# A nanobody against Peptidase E, one change at a time

We start with a nanobody that sits on Peptidase E with all three of its CDR loops, and some of its framework, touching a helix and several nearby loops of the target.

Target sequence: MRLYLSSYRLGSHKDRVLELLQGGRRAAIIENALDYIPDEARRKYQATVYDPKGEFSNLGIAAESLDLKHYFGDPDGLETTLDKFDLVWVLGGNSFLLRRAMKQSGFDHVIARLLRDDAIVYGGFSAGAVVMAPTLKGIDLMDDPEQLAADYDPEIVWEGLGIVDFSIVPHYRSDHSERETAENAVRFFEQSAMPFRAISDGEVIVVKDGTITLLPISALSSQVSEN

Starting nanobody: QVQLQESGGGLVQAGGSLRLSCAASGRDIRTSLMAWFRQTPGKEREFVAAIIPKEGITLYADSVKGRLTISRGNAKNTVSLQMNVLKPDDTAVYYCAAVPSTTPSTDLYWGQGTQVTVSS

The two are predicted to dock like this:
């Protein structure tokens, strides 16, 4: 199992993605956490705010979009498509909306199988990391659990993918609009005695060969350039 | 369930400024995507600006970038559009909009609109 779970975008450890890929060069970009954004605003977001295809191209990774909505009710078609890729990169947005997309497409079952077989790397940030937990309980302090979009099932999916056995709180003590809600989520997990890990923007949780490693923010630019 | 009320429109000379405000009721909009659109007679509504609750990101149409600024308003549960260096082409009805969270639709909730008229 190979995971790259970031607080914000690729964080400060881009070269670790290449190490996890072990020579793989094809990525699927999953943006369904952003499906609540109207089309015009979403096109502008993709053009001016975050370009994951360009980011991966600079790493020598060919990335293409994979819209889980095309696979609602078609888990076998999704599995066939995912066999073409070495990496999934799952964007941030609304964690509950993303989790619904994963259920309705069967991605939750397909990815769990592919990860057990060590057939793919799972990468994601913010919502894309959060959904790997056993439950989304507590994340409703950060994301609206009732957020919907066209063709989505309105029933809230509280169960996470359960790929890791702890909850993840992104944007913890970061220069980010969710800084306050991240503090609230941490307080909830502490008071409920639920296992969790809080990560700041720039930090990454890497899972490889049964080992879970927190990669702190790189303090030195010369260290980043040497890797 | 959300109700939106725009204010601050009016007549202004070219090069002037206006500040539009949108007050929301029926729901807390801090967790909602909020947007401004505008419409001239005989044309479709045109995207102007949006503010995304996640990451605090603001987005602008190319025609208004650098002149218009969307922000959370000073009053609770408001969104504002600061309009500077106004041009006659900015003359339109301006609509505040919110993304619904409780329906299976991407249709926006709309305010009634406020008229902005820029004289040359």
């Amino acid at each position: 199992m190979r995971l790259y779970l970031s607080s914000y975008r690729l964080g400060s450890h881009k070269d670790r993605v290449l190490e996890l890929l072990q020579g793989g060069r094809r990525a699927a970009i999953i943006e369904n956490a952003l499906d609540y954004i109207p089309d015009e605003a979403r096109r502008k977001y993709q053009a001016t705010v975050y370009d994951p295809k360009g980011e991966f191209s600079n790493l020598g990774i060919a990335a293409e979009s994979l819209d889980l909505k095309h696979y609602f009710g078609d888990p076998d078609g999704l599995e066939t498509t995912l066999d073409k890729f070495d990496l999934v990169w799952v964007l941030g947005g609304n964690s509950f909306l993303l989790r619904r997309a994963m259920k309705q497409s069967g991605f939750d079952h397909v990815i769990a199988r592919l990860l057990r077989d060590d057939a793919i790397v799972y990468g994601g940030f913010s919502a894309g990391a959060v959904v790997m937990a056993p439950t989304l309980k507590g994340i409703d302090l950060m994301d609206d659990p009732e957020q919907l979009a066209a063709d989505y099932d309105p029933e809230i999916v509280w169960e996470g993918l359960g790929i890791v056995d702890f909850s993840i709180v992104p944007h913890y003590r970061s220069d980010h609009s969710e800084r306050e809600t991240a503090e609230n989520a941490v307080r909830f997990f502490e008071q409920s005695a639920m296992p969790f890990r809080a990560i700041s923007d720039g930090e990454v949780i890497v899972v490889k060969d049964g080992t879970i490693t927190l990669l702190p923010i790189s303090a030195l630019s010369s260290q980043v350039s040497e890797n | 369930q959300v109700q939106l009320q725009e204010s601050g429109g009016g007549l202004v000379q070219a090069g002037g400024s206006l500040r539009l405000s949108c007050a929301a009721s029926g729901r807390d909009i801090r967790t909602s995507l909020m947007a401004w659109f505008r419409q001239t007679p005989g044309k479709e509504r045109e995207f102007v600006a949006a503010i995304i609750p996640k990451e605090g990101i603001t987005l602008y149409a190319d025609s208004v970038k650098g002149r218009l600024t969307i922000s959370r308003g000073n009053a609770k549960n408001t969104v504002s559009l600061q309009m500077n260096v106004l041009k006659p082409d900015d003359t339109a009805v301006y609509y505040c909009a919110a993304v619904p969270s409780t329906t299976p639709s991407t249709d926006l909730y709309w305010g009634q609109g406020t008229q902005v008229t820029v004289s040359s």

Every structure and binding effect here comes from computation, and none has been measured at the bench. Residues are numbered sequentially along each chain, not by an antibody scheme.

The nanobody's Ile52, Ile57 and Leu59, in CDR2, gather around Tyr45 on the target helix, while framework residues Tyr60 and Asp62 hold target Lys44. Binder Leu33, Val99 and Leu108 surround target Pro38. Toward the polar side of the site, binder Lys54 meets two acidic residues, and CDR3 runs along target Gln147 and Leu148. We compare each mutant with the incumbent, the best design so far.

## K54A

With K54A, in CDR2, predicted binding is reduced. The lysine forms salt bridges with target Asp143 and Glu178, whereas the alanine mutant cannot be placed reliably on the target. A methyl group has neither the reach nor the charge to pair with these acids, which is the likely cost. We keep Lys54.

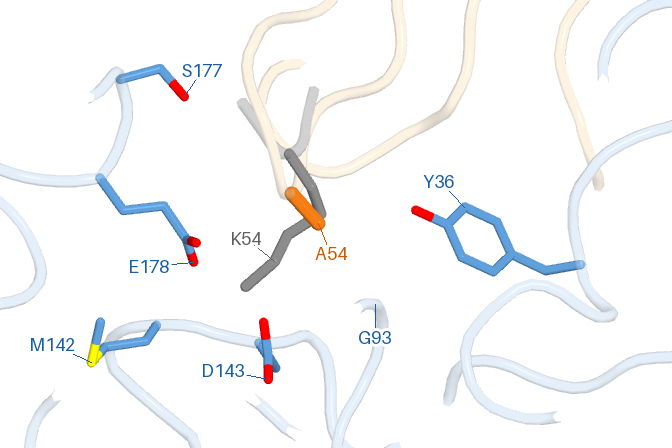
K54A, with the old side chain in gray, the new one in orange, and target residues including Asp143, Ser177 and Glu178 in blue. Only one of the repeated predictions is pictured each time, with dashes for its possible hydrogen bonds; the text counts only contacts that most of the models share.

## S105K

S105K, in CDR3, leaves predicted binding essentially unchanged. The serine only grazes target Ala149 and Ala150, and the lysine finds no lasting partner. Two alanines offer a positive charge little to pair with, and Ser105 stays.

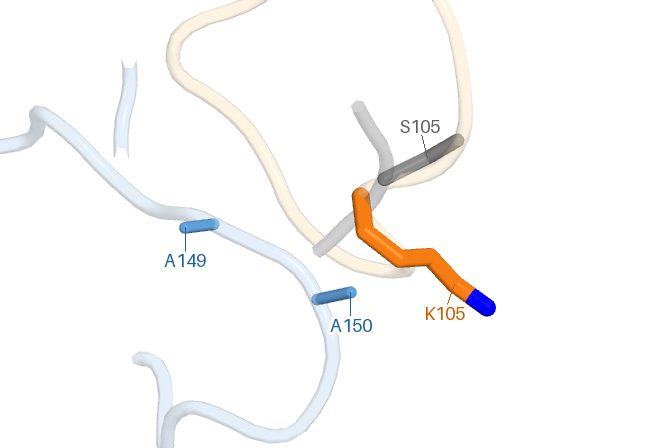
S105K beside target Ala149 and Ala150.

## P53W

The CDR2 mutant P53W is predicted to bind far more tightly. Yet the proline's backbone hydrogen bond to target Ser177 disappears, and the tryptophan makes no consistent contact with the target.

The gains lie elsewhere. Binder Arg30 forms a salt bridge with target Asp144, and binder Ser32 and Ile52 settle against target Tyr36. Meanwhile, binder Leu33 and Phe47 lose touch with target Ile37 and Ala41, respectively. Exchanging a rigid proline for a bulky aromatic residue may let the loops reseat themselves, though that is an inference. This mutant becomes the incumbent.

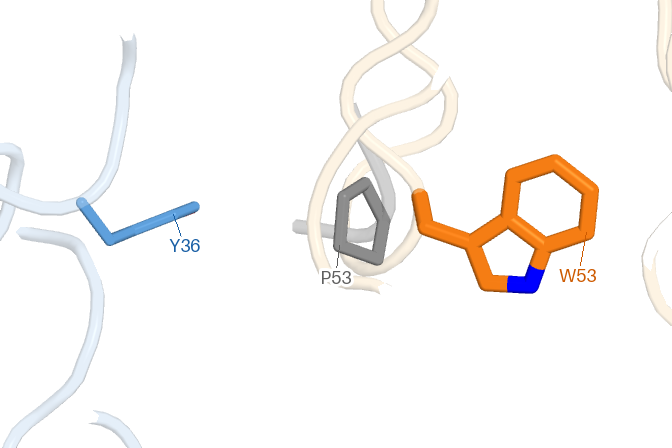
P53W with target Tyr36.

## L59D

Computed binding goes down sharply with L59D. This CDR2 leucine lies against Ala41, Lys44 and Tyr45 of the target helix, and with aspartate the model gives no dependable binding arrangement. You might expect an acid to welcome the nearby lysine, but binder Asp62 already pairs with it. Probably we are giving up hydrophobic packing and forcing a charge out of water. Leu59 remains.

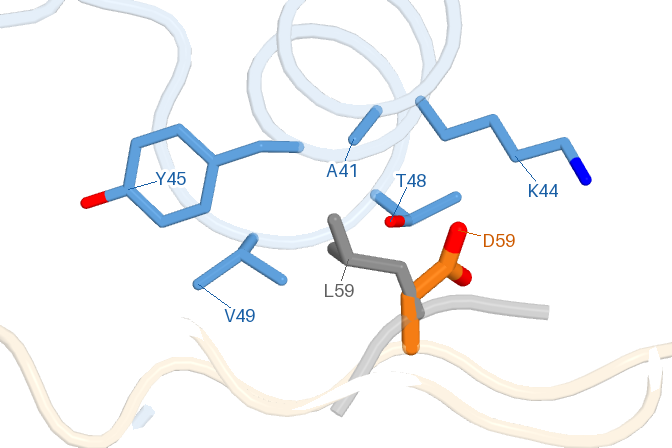
L59D with target Ala41, Lys44, Tyr45, Thr48 and Val49.

## T103Q

T103Q, in CDR3, ranks higher than the incumbent. Threonine and glutamine both just brush target Leu148 and Ala149, so the contacts do not explain the gain. We carry Gln103 forward alongside Trp53.

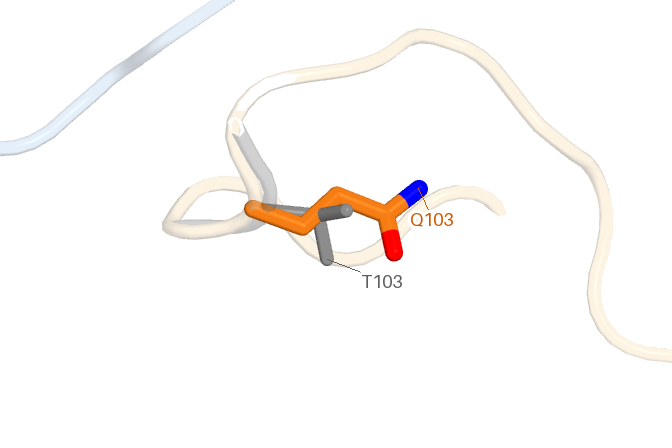
T103Q, with no target residue near enough to be drawn.

## I52V

Back in CDR2, the I52V mutant is predicted to bind more weakly. Isoleucine touches target Tyr36, Ile37 and Tyr45. Valine, one carbon smaller, keeps Tyr36 and Ile37 but loses Tyr45, and a new contact between binder Lys54 and target Asn94 does not make up the difference. The larger side chain seems to fill this hydrophobic space better, and we retain it.

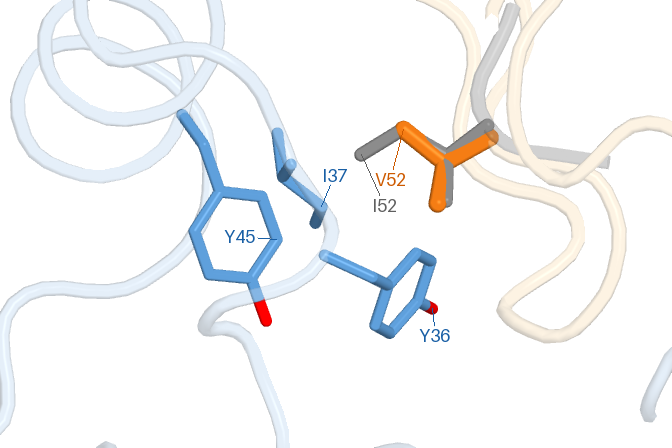
I52V among target Tyr36, Ile37 and Tyr45.

## L33F

L33F, in CDR1, is predicted to boost binding. In the incumbent, leucine only skims target Ile37, Pro38 and Ala41, while phenylalanine rests firmly against them. A broad ring plausibly suits this nonpolar patch. Binder Lys54 also gains contact with target Asn94, and binder Glu55 hydrogen-bonds to the backbone of target Gly93. Phe33 joins the incumbent.

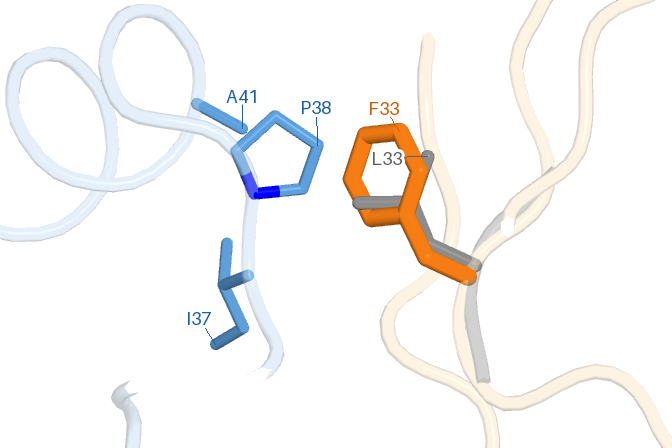
L33F beside target Ile37, Pro38 and Ala41.

## F33Y

At the same position, F33Y ranks about level with the incumbent. Tyrosine keeps target Pro38 and Ala41 but lets go of Ile37, and binder Ile52 loses target Tyr45. Either ring appears to serve, with no evident benefit from the hydroxyl. We stay with phenylalanine.

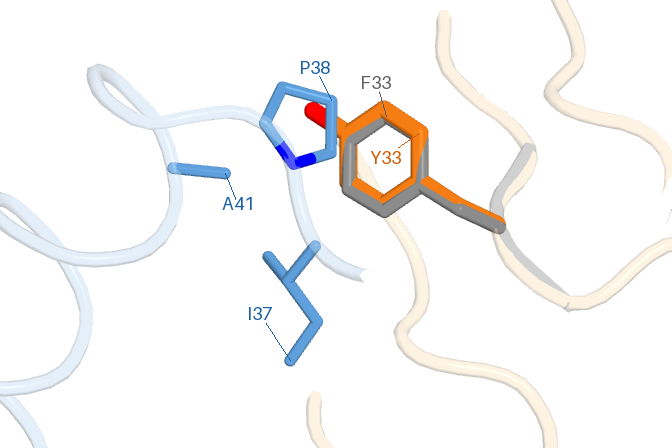
F33Y beside target Ile37, Pro38 and Ala41.

## S101N

Predicted binding is improved by S101N, in CDR3. Serine already makes backbone hydrogen bonds with target Gln147 and Leu148. Asparagine preserves these, leans against Gln147 and adds a hydrogen bond to target Asp144. Its longer amide side chain likely reaches a partner that serine cannot.

The neighbours shift too. Binder Ser32 gains a hydrogen bond to target Gln147, and the backbone bond to target Ser177 passes from binder Glu55 to Gly56. Binder Ile52 and Thr106 lose target Tyr45 and Ile37, respectively, so those particular contacts look dispensable here. Asn101 is carried forward.

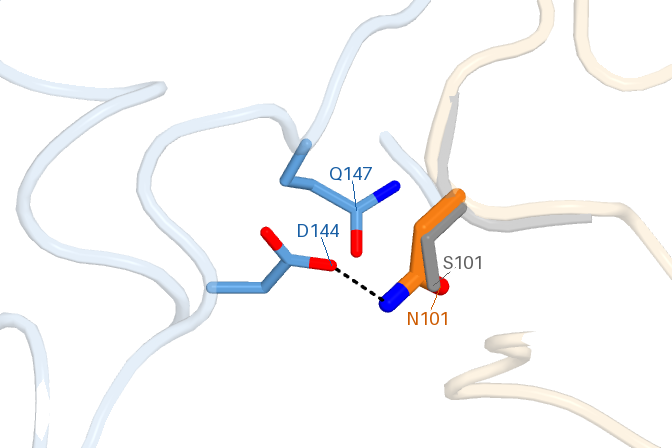
S101N with target Asp144 and Gln147.

## F33L

F33L restores the original CDR1 residue, and computed binding goes down. Close packing with target Ile37, Pro38 and Ala41 fades to a light touch. The hydrogen bonds from binder Ser32 to target Gln147 and from binder Glu55 to target Gly93 also go, although Ile52 regains target Tyr45 and Glu55 regains target Ser177. Phenylalanine has now outranked leucine in two backgrounds, which strengthens the case for a ring. Phe33 stays.

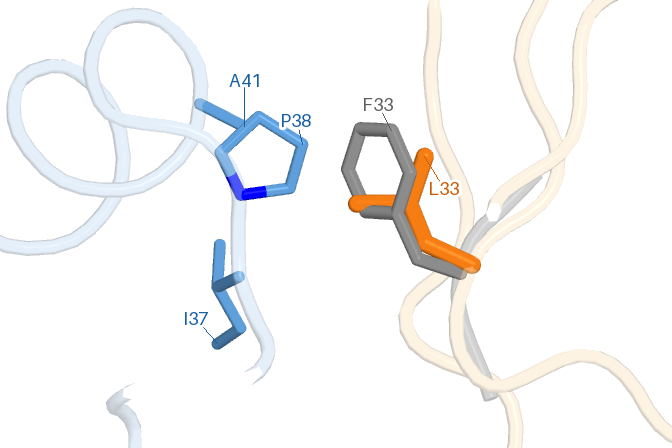
F33L beside target Ile37, Pro38 and Ala41.

## L108H

L108H, late in CDR3, makes no appreciable difference to predicted binding. Histidine sits more closely against target Pro38 than leucine now does, and binder Phe47 picks up target Glu40. However, binder Lys54 loses target Asn94, and binder Glu55 loses its bond to target Gly93. These shifts may cancel, and the incumbent stands.

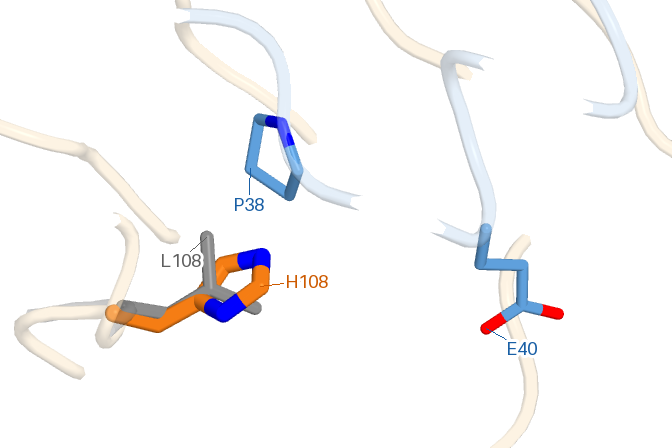
L108H with target Pro38 and Glu40.

## T102R

Computed binding holds roughly steady with T102R. This CDR3 threonine hardly reaches target Glu146 and Leu148, whereas arginine lies along Glu146 and forms a salt bridge with it. Binder Phe47 again gains target Glu40. Perhaps the new ion pair only repays the cost of shedding water and ordering a flexible side chain. We keep Thr102.

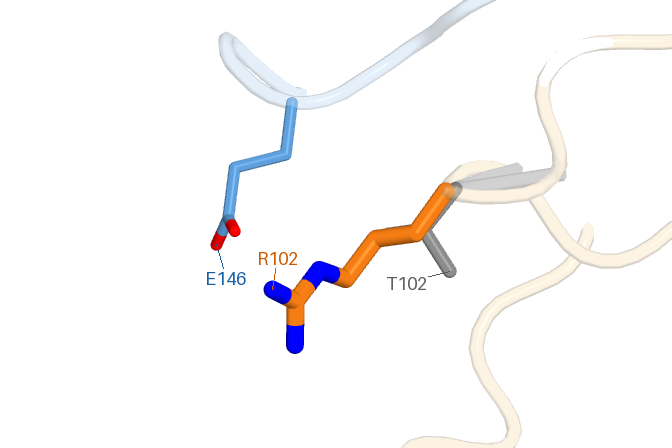
T102R with target Glu146.

## T106L

For T106L, also in CDR3, predicted binding is about unchanged. Leucine keeps the threonine's contacts with target Tyr36 and Pro38 and extends to Ala149. Elsewhere we see the same exchange as with L108H: target Glu40 is gained, while the Asn94 contact and Gly93 hydrogen bond are lost. The extra bulk brings no clear net benefit, so Thr106 remains.

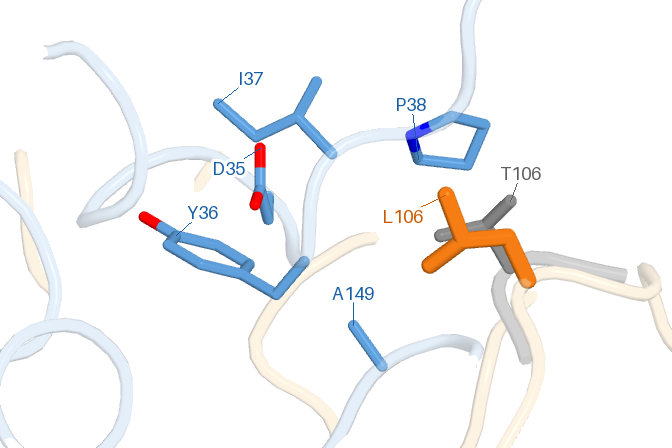
T106L with target residues including Tyr36, Pro38 and Ala149.

## S105D

The CDR3 change S105D is predicted to diminish binding. Serine's faint contact with target Ala149 and Ala150 vanishes, but that also happened with lysine, at no cost. This time binder Thr106 also comes away from target Tyr36 and Pro38, and binder Glu55 loses its bond to target Gly93, although binder Phe47 gains target Glu40. A negative charge near an already acidic target loop may unsettle CDR3. We keep serine.

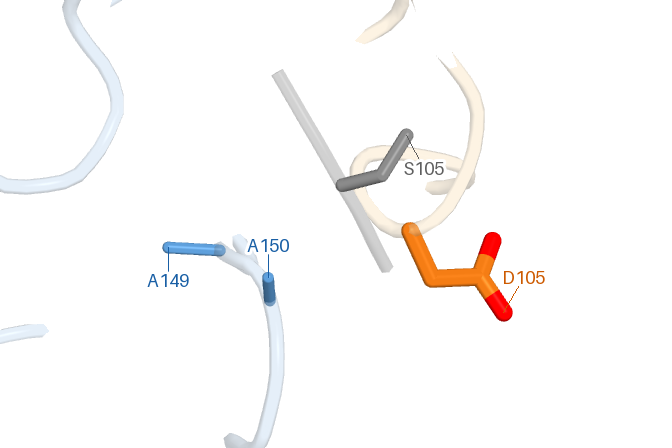
S105D beside target Ala149 and Ala150.

## L33F, P53W, S101N and T103Q together

The best design overall carries these four changes. It is predicted to bind far more tightly than the starting nanobody, and its interface is modelled with confidence.

Final nanobody: QVQLQESGGGLVQAGGSLRLSCAASGRDIRTSFMAWFRQTPGKEREFVAAIIWKEGITLYADSVKGRLTISRGNAKNTVSLQMNVLKPDDTAVYYCAAVPNTQPSTDLYWGQGTQVTVSS

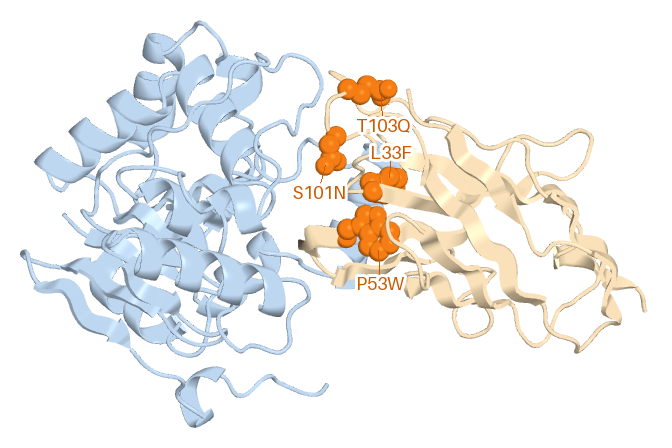
The whole final complex, with the target in pale blue, the binder in pale orange and the side chains that differ from the start as orange spheres.

So what does Peptidase E want from a binder? Along its helix and the preceding loop, the predictions favor hydrophobic side chains: an aromatic ring at binder position 33, isoleucine over valine at 52, and leucine at 59. Facing its acidic loops, they favor lysine at 54 and the hydrogen-bonding amide of asparagine at 101. Binder Arg30 and Asp62 supply further modelled salt bridges, though neither is varied here. Trp53 and Gln103 are favored as well, without direct contacts that account for it.

The predictions argue against trimming positions 33, 52 or 54, and against aspartate at 59 or 105. The added contacts tried at 102, 106 and 108 leave computed binding about where it was, so judge a new contact by what happens across the whole interface.